The surface this antibody Fv covers on a bacterial Fido domain-containing protein consists of helical faces and an adjoining glycine-rich loop, with exposed hydrophobic side chains among charged ones.

Target: MKDPHWVDARGLILLHAESLAEHGGLWGLRDEAALESSLARARHLRNYRKDADIAALAAAYGWGLIRNHPFNDGNKRVGFLAIGLFLSLNGFRLEVDQIESVQIIRRLAENQIGEKALAEWIRRHLVREK

Starting Fv: VH: QVQLQESGPGLVAPSQSLSITCTVSGFSLTKYTVNWVRQPPGKGLEWLGMIDNNGNTLYNSALKSRLSISKDNSKSQVFLKMNSLHTDDTARYYCARIDYYRMDYWGQGTTVTVSS VL: DIVLTQSPASLSASVGETVTITCRASGNVYILLAWYQQKQGKSPQLLVYYADELADGVPSRFSGSGSGTQYSLKINSLQPDDFGSYYCQHLAFGTTFGGGTKLEIK

Modelled complex:
Amino acid sequence: MKDPHWVDARGLILLHAESLAEHGGLWGLRDEAALESSLARARHLRNYRKDADIAALAAAYGWGLIRNHPFNDGNKRVGFLAIGLFLSLNGFRLEVDQIESVQIIRRLAENQIGEKALAEWIRRHLVREK
Amino acid sequence: QVQLQESGPGLVAPSQSLSITCTVSGFSLTKYTVNWVRQPPGKGLEWLGMIDNNGNTLYNSALKSRLSISKDNSKSQVFLKMNSLHTDDTARYYCARIDYYRMDYWGQGTTVTVSS
Amino acid sequence: DIVLTQSPASLSASVGETVTITCRASGNVYILLAWYQQKQGKSPQLLVYYADELADGVPSRFSGSGSGTQYSLKINSLQPDDFGSYYCQHLAFGTTFGGGTKLEIK
Repeated sequence: MKDPHWVDARGLILLHAESLAEHGGLWGLRDEAALESSLARARHLRNYRKDADIAALAAAYGWGLIRNHPFNDGNKRVGFLAIGLFLSLNGFRLEVDQIESVQIIRRLAENQIGEKALAEWIRRHLVREK
Repeated sequence: QVQLQESGPGLVAPSQSLSITCTVSGFSLTKYTVNWVRQPPGKGLEWLGMIDNNGNTLYNSALKSRLSISKDNSKSQVFLKMNSLHTDDTARYYCARIDYYRMDYWGQGTTVTVSS
Repeated sequence: DIVLTQSPASLSASVGETVTITCRASGNVYILLAWYQQKQGKSPQLLVYYADELADGVPSRFSGSGSGTQYSLKINSLQPDDFGSYYCQHLAFGTTFGGGTKLEIK
């Protein structure tokens, strides 16, 4: 099995900064342990679950960031963007409209959808880059 | 054009309070965070605190008990208050804008001397 | 709080030399580190942000680098206009400045 390309702290922080430039919000990191846990979650899942697919790993990034709240602001948006970044690094993208994307982020943040359900949602919208 | 300008008392007696006003132009205080930084004569920069676009504040932990930062968005003004002044508080006081992860615009600074 | 330690505290160098100033953080600042130049009697000016991005108008002879807890500012081909004080600042968990480096032309 081929090792995925992982999201690192630099990539995530730059992604968060771009999101703030476009949408506003308070800069800065809130919690270092939350940040490290969010970045590590997908790698740990792969280590404990050999059958973890790319959608499950992408969901781990989105879930970890939204739930752990590592930034002072913009955690919901950067959590969703991190799903897209991880998929892109691995030759995939989401095919979904912006309205549905906002709705899934809201449901996740309000505890209306869990990590497994997020992975299933990603799997249904996943396409391979040509 | 983005500008920040500090206005302060110049000379203040020990144990009194310091009040400095930062007047901004070329940007909205509802969109940007403003910081206060001071520099004692011949010494380095010391961050004092900030006020964000929503009015939330964060202070230098060593000075927190003596500092208060507030603003008036409609007047484009940010206010620094420091209580219980000591001669060690003699410094040039700056306000500066943060554009996310950089302090891109600084005022010229205003010198405050704490002396009997 | 994260403490930034700059070294050297002062530095003398000749025009045309290359100098490097370092900034060590007591904890990971995740590339959220900026560099400022301050001339005598003037306000600080931004040189570098995100550890290695040059601010607009800064000459390419300046460069920043680093990650984690170790960062540096390099000035190639030193010019007379480059002497002054240099400060690093982290913007990760709150913010603090380094102690400064005074660069003097010899």

The structures and binding effects described here are a model's presumably reasonable estimates, not measurements. Binder residues carry HC (heavy chain) or LC (light chain) and are numbered sequentially along each chain; unprefixed residues are the target's.

Initially, the heavy chain covers the loop at L26, W27 and G28 and reaches the helix at A17 and A21. The light chain shares W27 and extends over R10, I13, L14, L29 and the acidic E32 and E36. Each design is compared with the parent, the best design so far.

LC I31L + LC F93W is predicted to bind more weakly. In the parent, LC I31 rests against R10 and LC F93 lies along L29 through E32. The mutant has no reliable pose, so either the altered branching or the larger ring could be responsible.

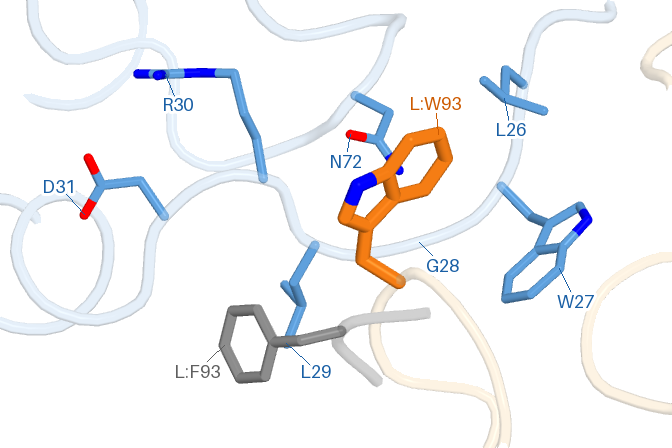
LC F93W overlaid on the parent's pose near L29, R30 and D31, with the old side chain gray, the new one orange and target residues blue. Each close-up shows one of several predicted models, with close polar atoms joined by dashes; a bond that most other predictions lack is treated as absent in the text.

With LC D52Y + LC G94F, the modelled interface deteriorates sharply. Tyrosine cannot keep the salt bridge from LC D52 to R10, and phenylalanine adds bulk where LC G94 only grazed W27. Either could matter, but the model cannot place this binder with confidence.

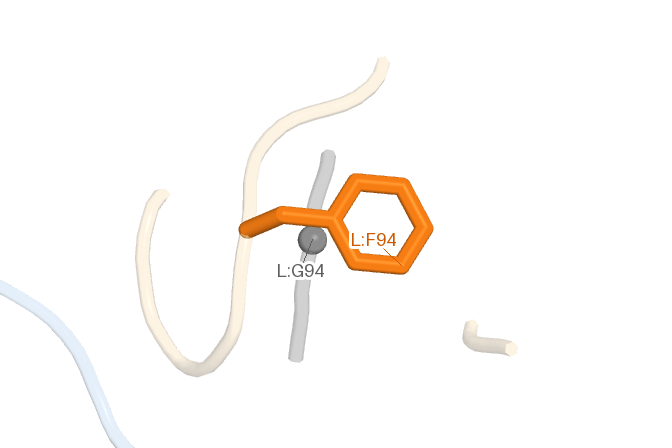
LC G94F, with no target residue near enough to be drawn.

The predicted effect of HC T33V + HC Y100R + LC L33F is positive. HC V33 presents a nonpolar surface to W27, which threonine hardly reached. HC R100 keeps the tyrosine's contact with A21, adds A17 and forms a salt bridge with E18, a natural fit for a long side chain with a charged tip. LC position 33 makes no lasting target contact before or after. Nearby, HC N53 meets G24, and HC D52 now lies close to the similarly charged D73. The credit cannot be divided, and all three mutations pass into the new parent.

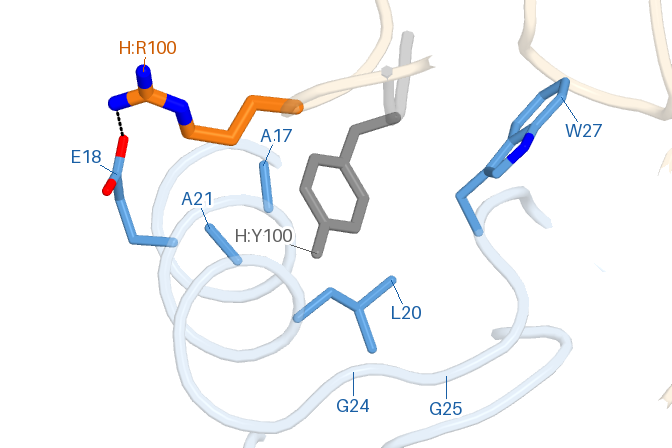
HC Y100R beside A17, E18 and A21.

HC I98G is predicted to bind more tightly and is also retained. Isoleucine lay against W27, whereas glycine scarcely reaches it, and light-chain contacts with R10, L29 and R30 lapse. These losses do not explain the gain; perhaps glycine relieves crowding or lets CDR-H3 adopt a better shape.

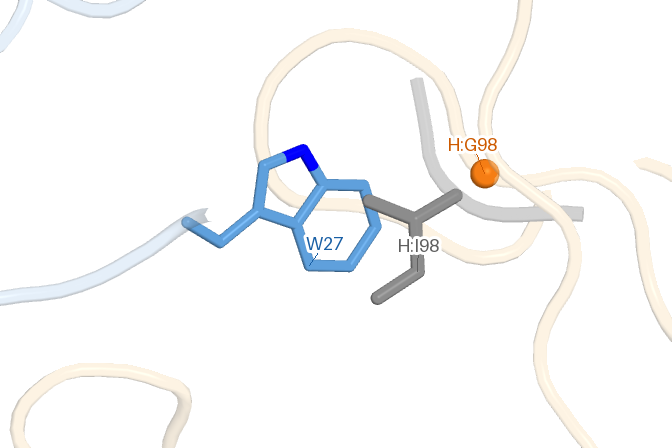
HC I98G next to W27.

For HC R100L + HC R102L + LC Y50L, the predicted effect is strongly negative, and no dependable pose emerges. Leucine cannot reproduce the HC R100 salt bridge with E18, a plausible cost. However, the design also replaces LC Y50, which covered L14, and HC R102, at the fringe of W27.

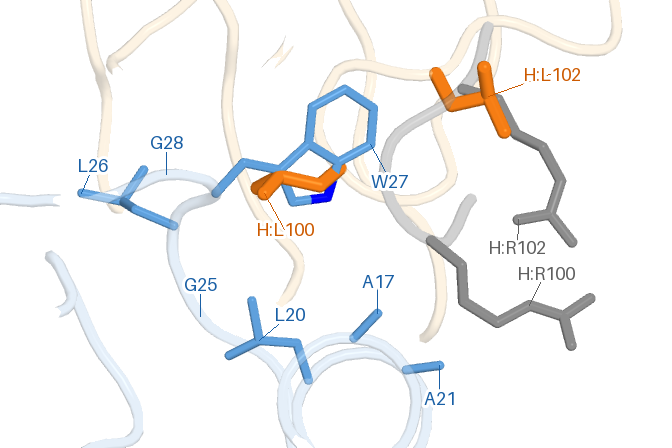
HC R100L + HC R102L overlaid on the parent's pose near A17, A21 and W27.

HC D52R + LC Y30L is predicted to bind far more weakly. HC D52 lay against G25 and L26, hydrogen bonding to the L26 backbone. LC Y30 spanned A9, I13, L29 and L35 and hydrogen bonded to E32 and E36. Arginine might complement D73 but needs much more room, while leucine lacks tyrosine's reach and hydroxyl. The mutant's placement is too uncertain to test either explanation.

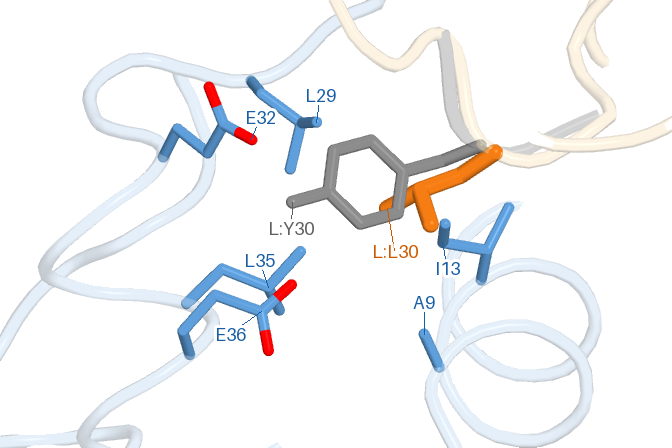
LC Y30L overlaid on the parent's pose among A9, I13, L29, E32, L35 and E36.

The modelled interface deteriorates severely with HC Y101R + LC L91R. In the parent, HC Y101 fits against A17, W27 and G28, with hydrogen bonds to H16 and the G28 backbone, while LC L91 also contacts W27. No credible pose remains, possibly because charged groups are costly to bury around the tryptophan.

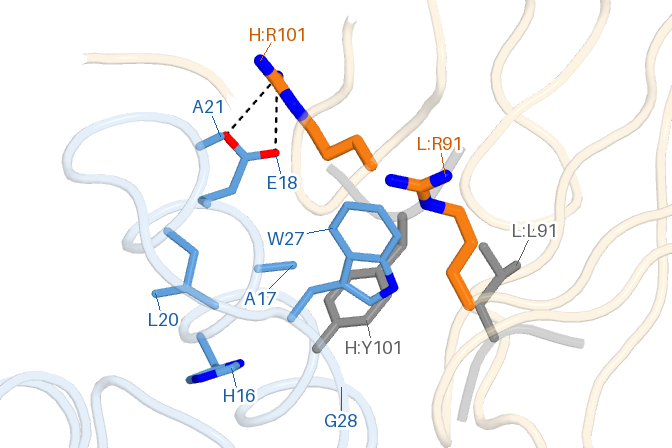
HC Y101R + LC L91R near H16, A17, W27 and G28.

HC N56K leaves predicted binding essentially unchanged. Lysine keeps asparagine's contact with L26 and adds a salt bridge to D73, yet does not displace the parent. An exposed ion pair may earn little more than it costs to shed water and restrain a flexible side chain.

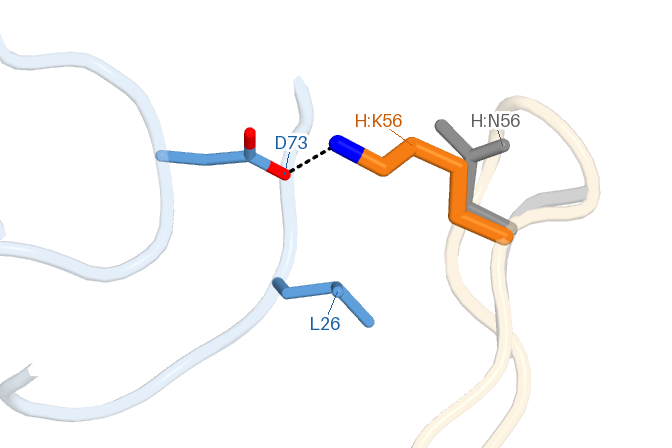
HC N56K beside L26 and D73.

HC M50Y + HC L58Y + LC N28D has a negative predicted effect. HC Y50 stays on W27 and hydrogen bonds to its backbone, but loses methionine's contact with L26. The formerly peripheral HC Y58 takes up L26, while HC D52 and HC N56 lose their hold on it. LC D28 puts a negative charge near E32 and E36, where asparagine was neutral. Repulsion and the rearrangement around L26 may outweigh the new contacts.

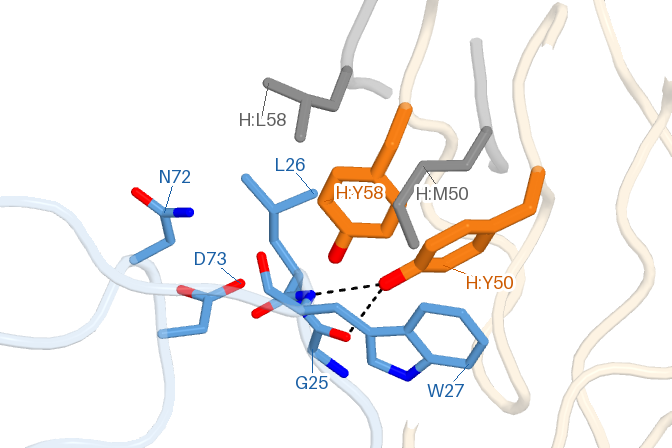
HC M50Y + HC L58Y near L26 and W27.

HC K31H makes no appreciable difference to predicted binding, and the parent stands. Both side chains merely brush A21, so this position probably contributes little.

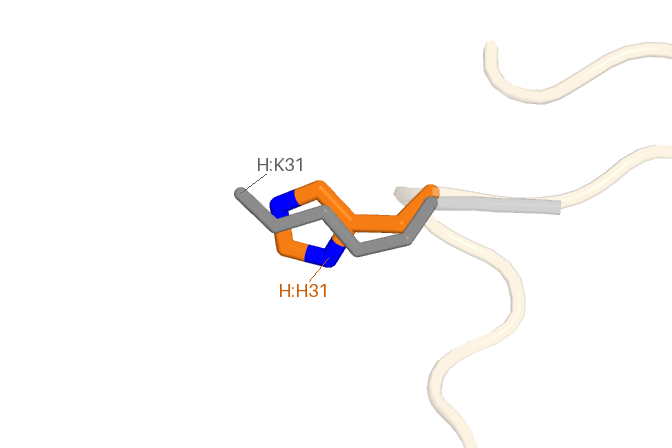
HC K31H, with no target residue within drawing range.

HC Y101L is predicted to bind much more weakly. Leucine still meets A17 and W27, but gives up G28 and the hydrogen bonds to its backbone and to H16. HC R100 also loses A17, and LC Y30 loses packing with E36. This single mutation suggests that hydrophobicity alone is insufficient here: the site appears to need tyrosine's shape and hydrogen bonding.

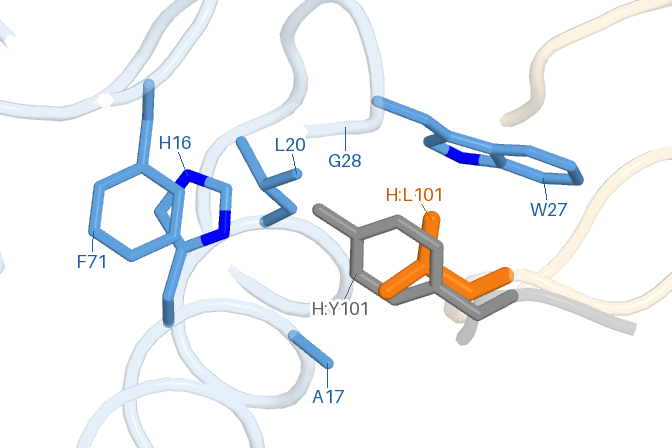
HC Y101L among H16, A17, W27 and G28.

The predicted effect is also markedly negative for HC D99N + LC L32P + LC A92T. Locally, little changes: HC N99 remains marginal to A21 and W27, LC P32 still meets I13, and LC T92 keeps the backbone hydrogen bond to L29 while adding packing there. Yet the binder shifts, taking HC V33 off W27 and HC R100 off A17. Proline may distort CDR-L1, although its effect is not isolated.

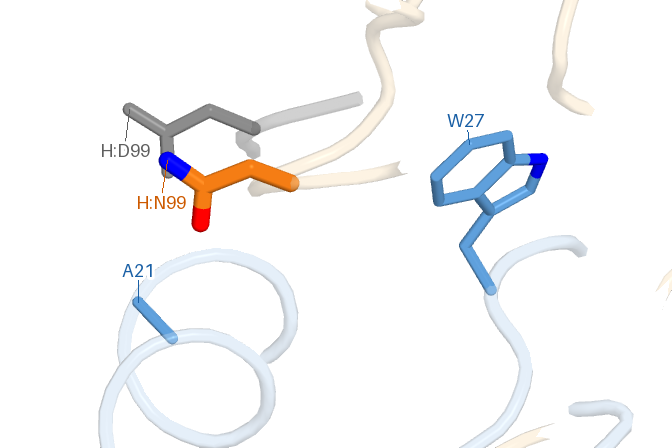
HC D99N near A21 and W27.

With HC N56D, predicted binding holds about level and the parent is kept. Aspartate preserves the L26 contact despite lying near the negative D73. Since lysine was also neutral in effect, charge seems to count for little at this position.

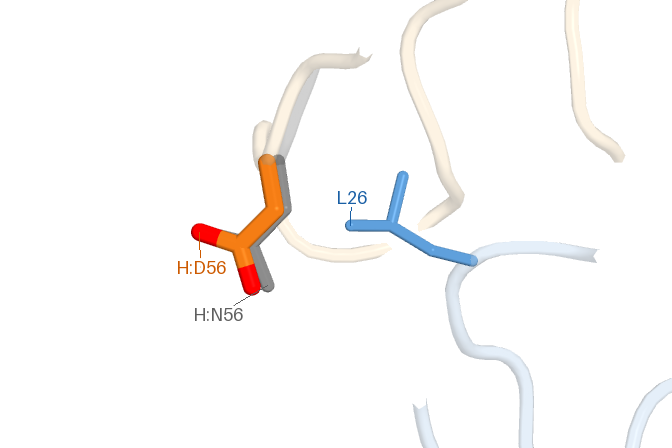
HC N56D next to L26.

HC M50F + HC Y101H + LC I31Q makes the modelled interface deteriorate greatly. The shorter HC H101 sustains none of the tyrosine's contacts. In a shifted pose, HC F50 keeps W27 but trades L26 for A21, and HC D52 loses its hydrogen bond to L26. LC Q31, like isoleucine in the parent, hardly meets R10. Removing the tyrosine is a likely cause, given the leucine result.

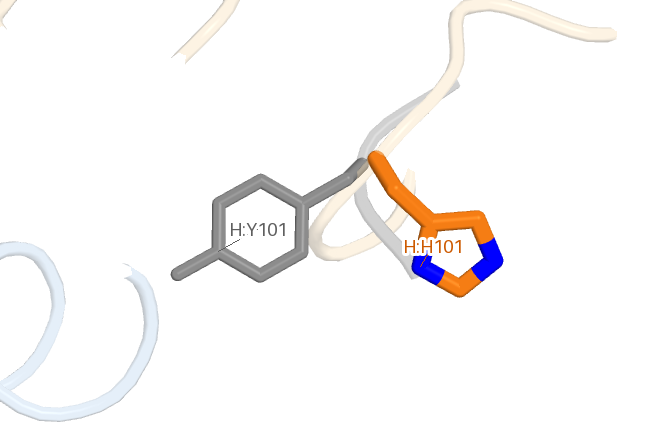
HC Y101H, with the parent overlaid on the new pose and no target residue near enough to draw.

The modelled interface improves with HC D52V + HC N56M, and both mutations are carried forward. Valine keeps G25 and L26, sacrificing a backbone hydrogen bond but removing the negative charge near D73. Methionine replaces asparagine on L26, giving that leucine a more hydrophobic partner. Elsewhere, LC I31 settles against R10, I13 and L14, while HC M50 leaves L26 and LC Y30 loses its hydrogen bond to E32. Nonpolar packing and reduced repulsion may both help, but neither mutation is tested alone.

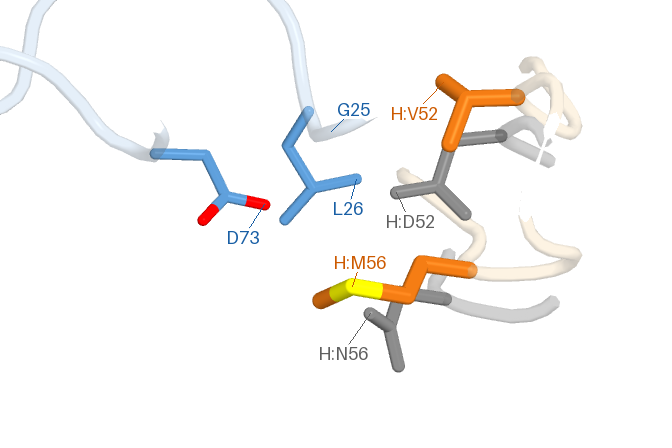
HC D52V + HC N56M beside G25, L26 and D73.

HC Y101N + LC N28M + LC F93M is predicted to bind far more weakly. The small asparagine only skims A17, W27 and G28 and loses the tyrosine's hydrogen bonds. LC M28 gains packing and a backbone hydrogen bond with E32, which it previously just bordered, while LC M93 keeps L29 but exchanges D31 and E32 for R30. These gains apparently cannot offset the vacated tyrosine site.

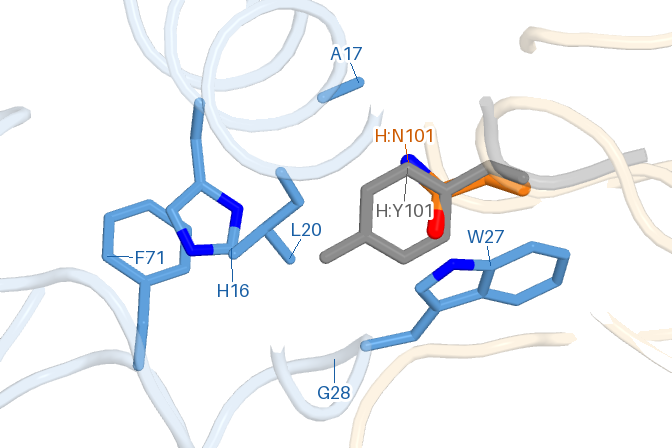
HC Y101N near H16, A17, W27 and G28.

The best design overall combines HC T33V + HC D52V + HC N56M + HC I98G + HC Y100R + LC L33F. It has a confidently modelled interface and is predicted to bind much more tightly than the starting Fv.

Its sequence: VH: QVQLQESGPGLVAPSQSLSITCTVSGFSLTKYVVNWVRQPPGKGLEWLGMIVNNGMTLYNSALKSRLSISKDNSKSQVFLKMNSLHTDDTARYYCARGDRYRMDYWGQGTTVTVSS VL: DIVLTQSPASLSASVGETVTITCRASGNVYILFAWYQQKQGKSPQLLVYYADELADGVPSRFSGSGSGTQYSLKINSLQPDDFGSYYCQHLAFGTTFGGGTKLEIK

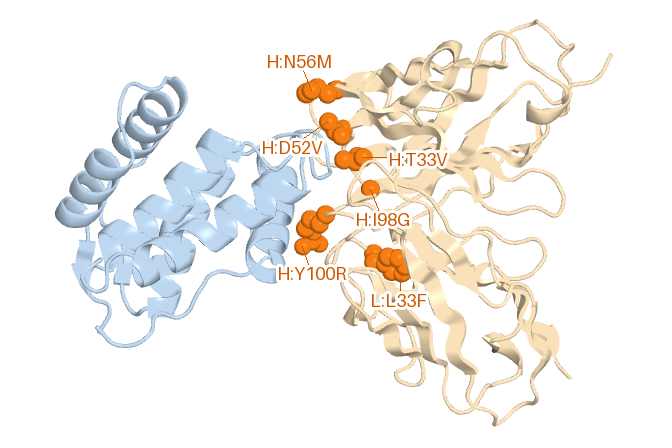
The whole complex, with the target pale blue, the binder pale orange and side chains that differ from the start as orange spheres.

The predictions favor a largely nonpolar grip on L26 and W27, supplied by HC V33, HC M50, HC V52, HC M56 and LC L91, with glycine preferred to isoleucine at HC 98. The clearest requirement is tyrosine at HC 101, combining ring packing with hydrogen bonds to H16 and the G28 backbone. Beside it, arginine at HC 100 suits A17, A21 and E18.

In the light chain, the favored design keeps aromatic LC Y30 and LC F93 around L29 and E32, LC I31, LC L32 and LC Y50 over I13 and L14, and acidic LC D52 and LC E53 paired with R10. Evidence for these is less direct, since none was changed alone. The predictions discourage replacing HC Y101 and, more tentatively, burying charge beside W27, adding acid near E32 and E36, or introducing proline at LC 32. Changing only the charge at HC 56, or the peripheral side chain at HC 31, offers no expected gain.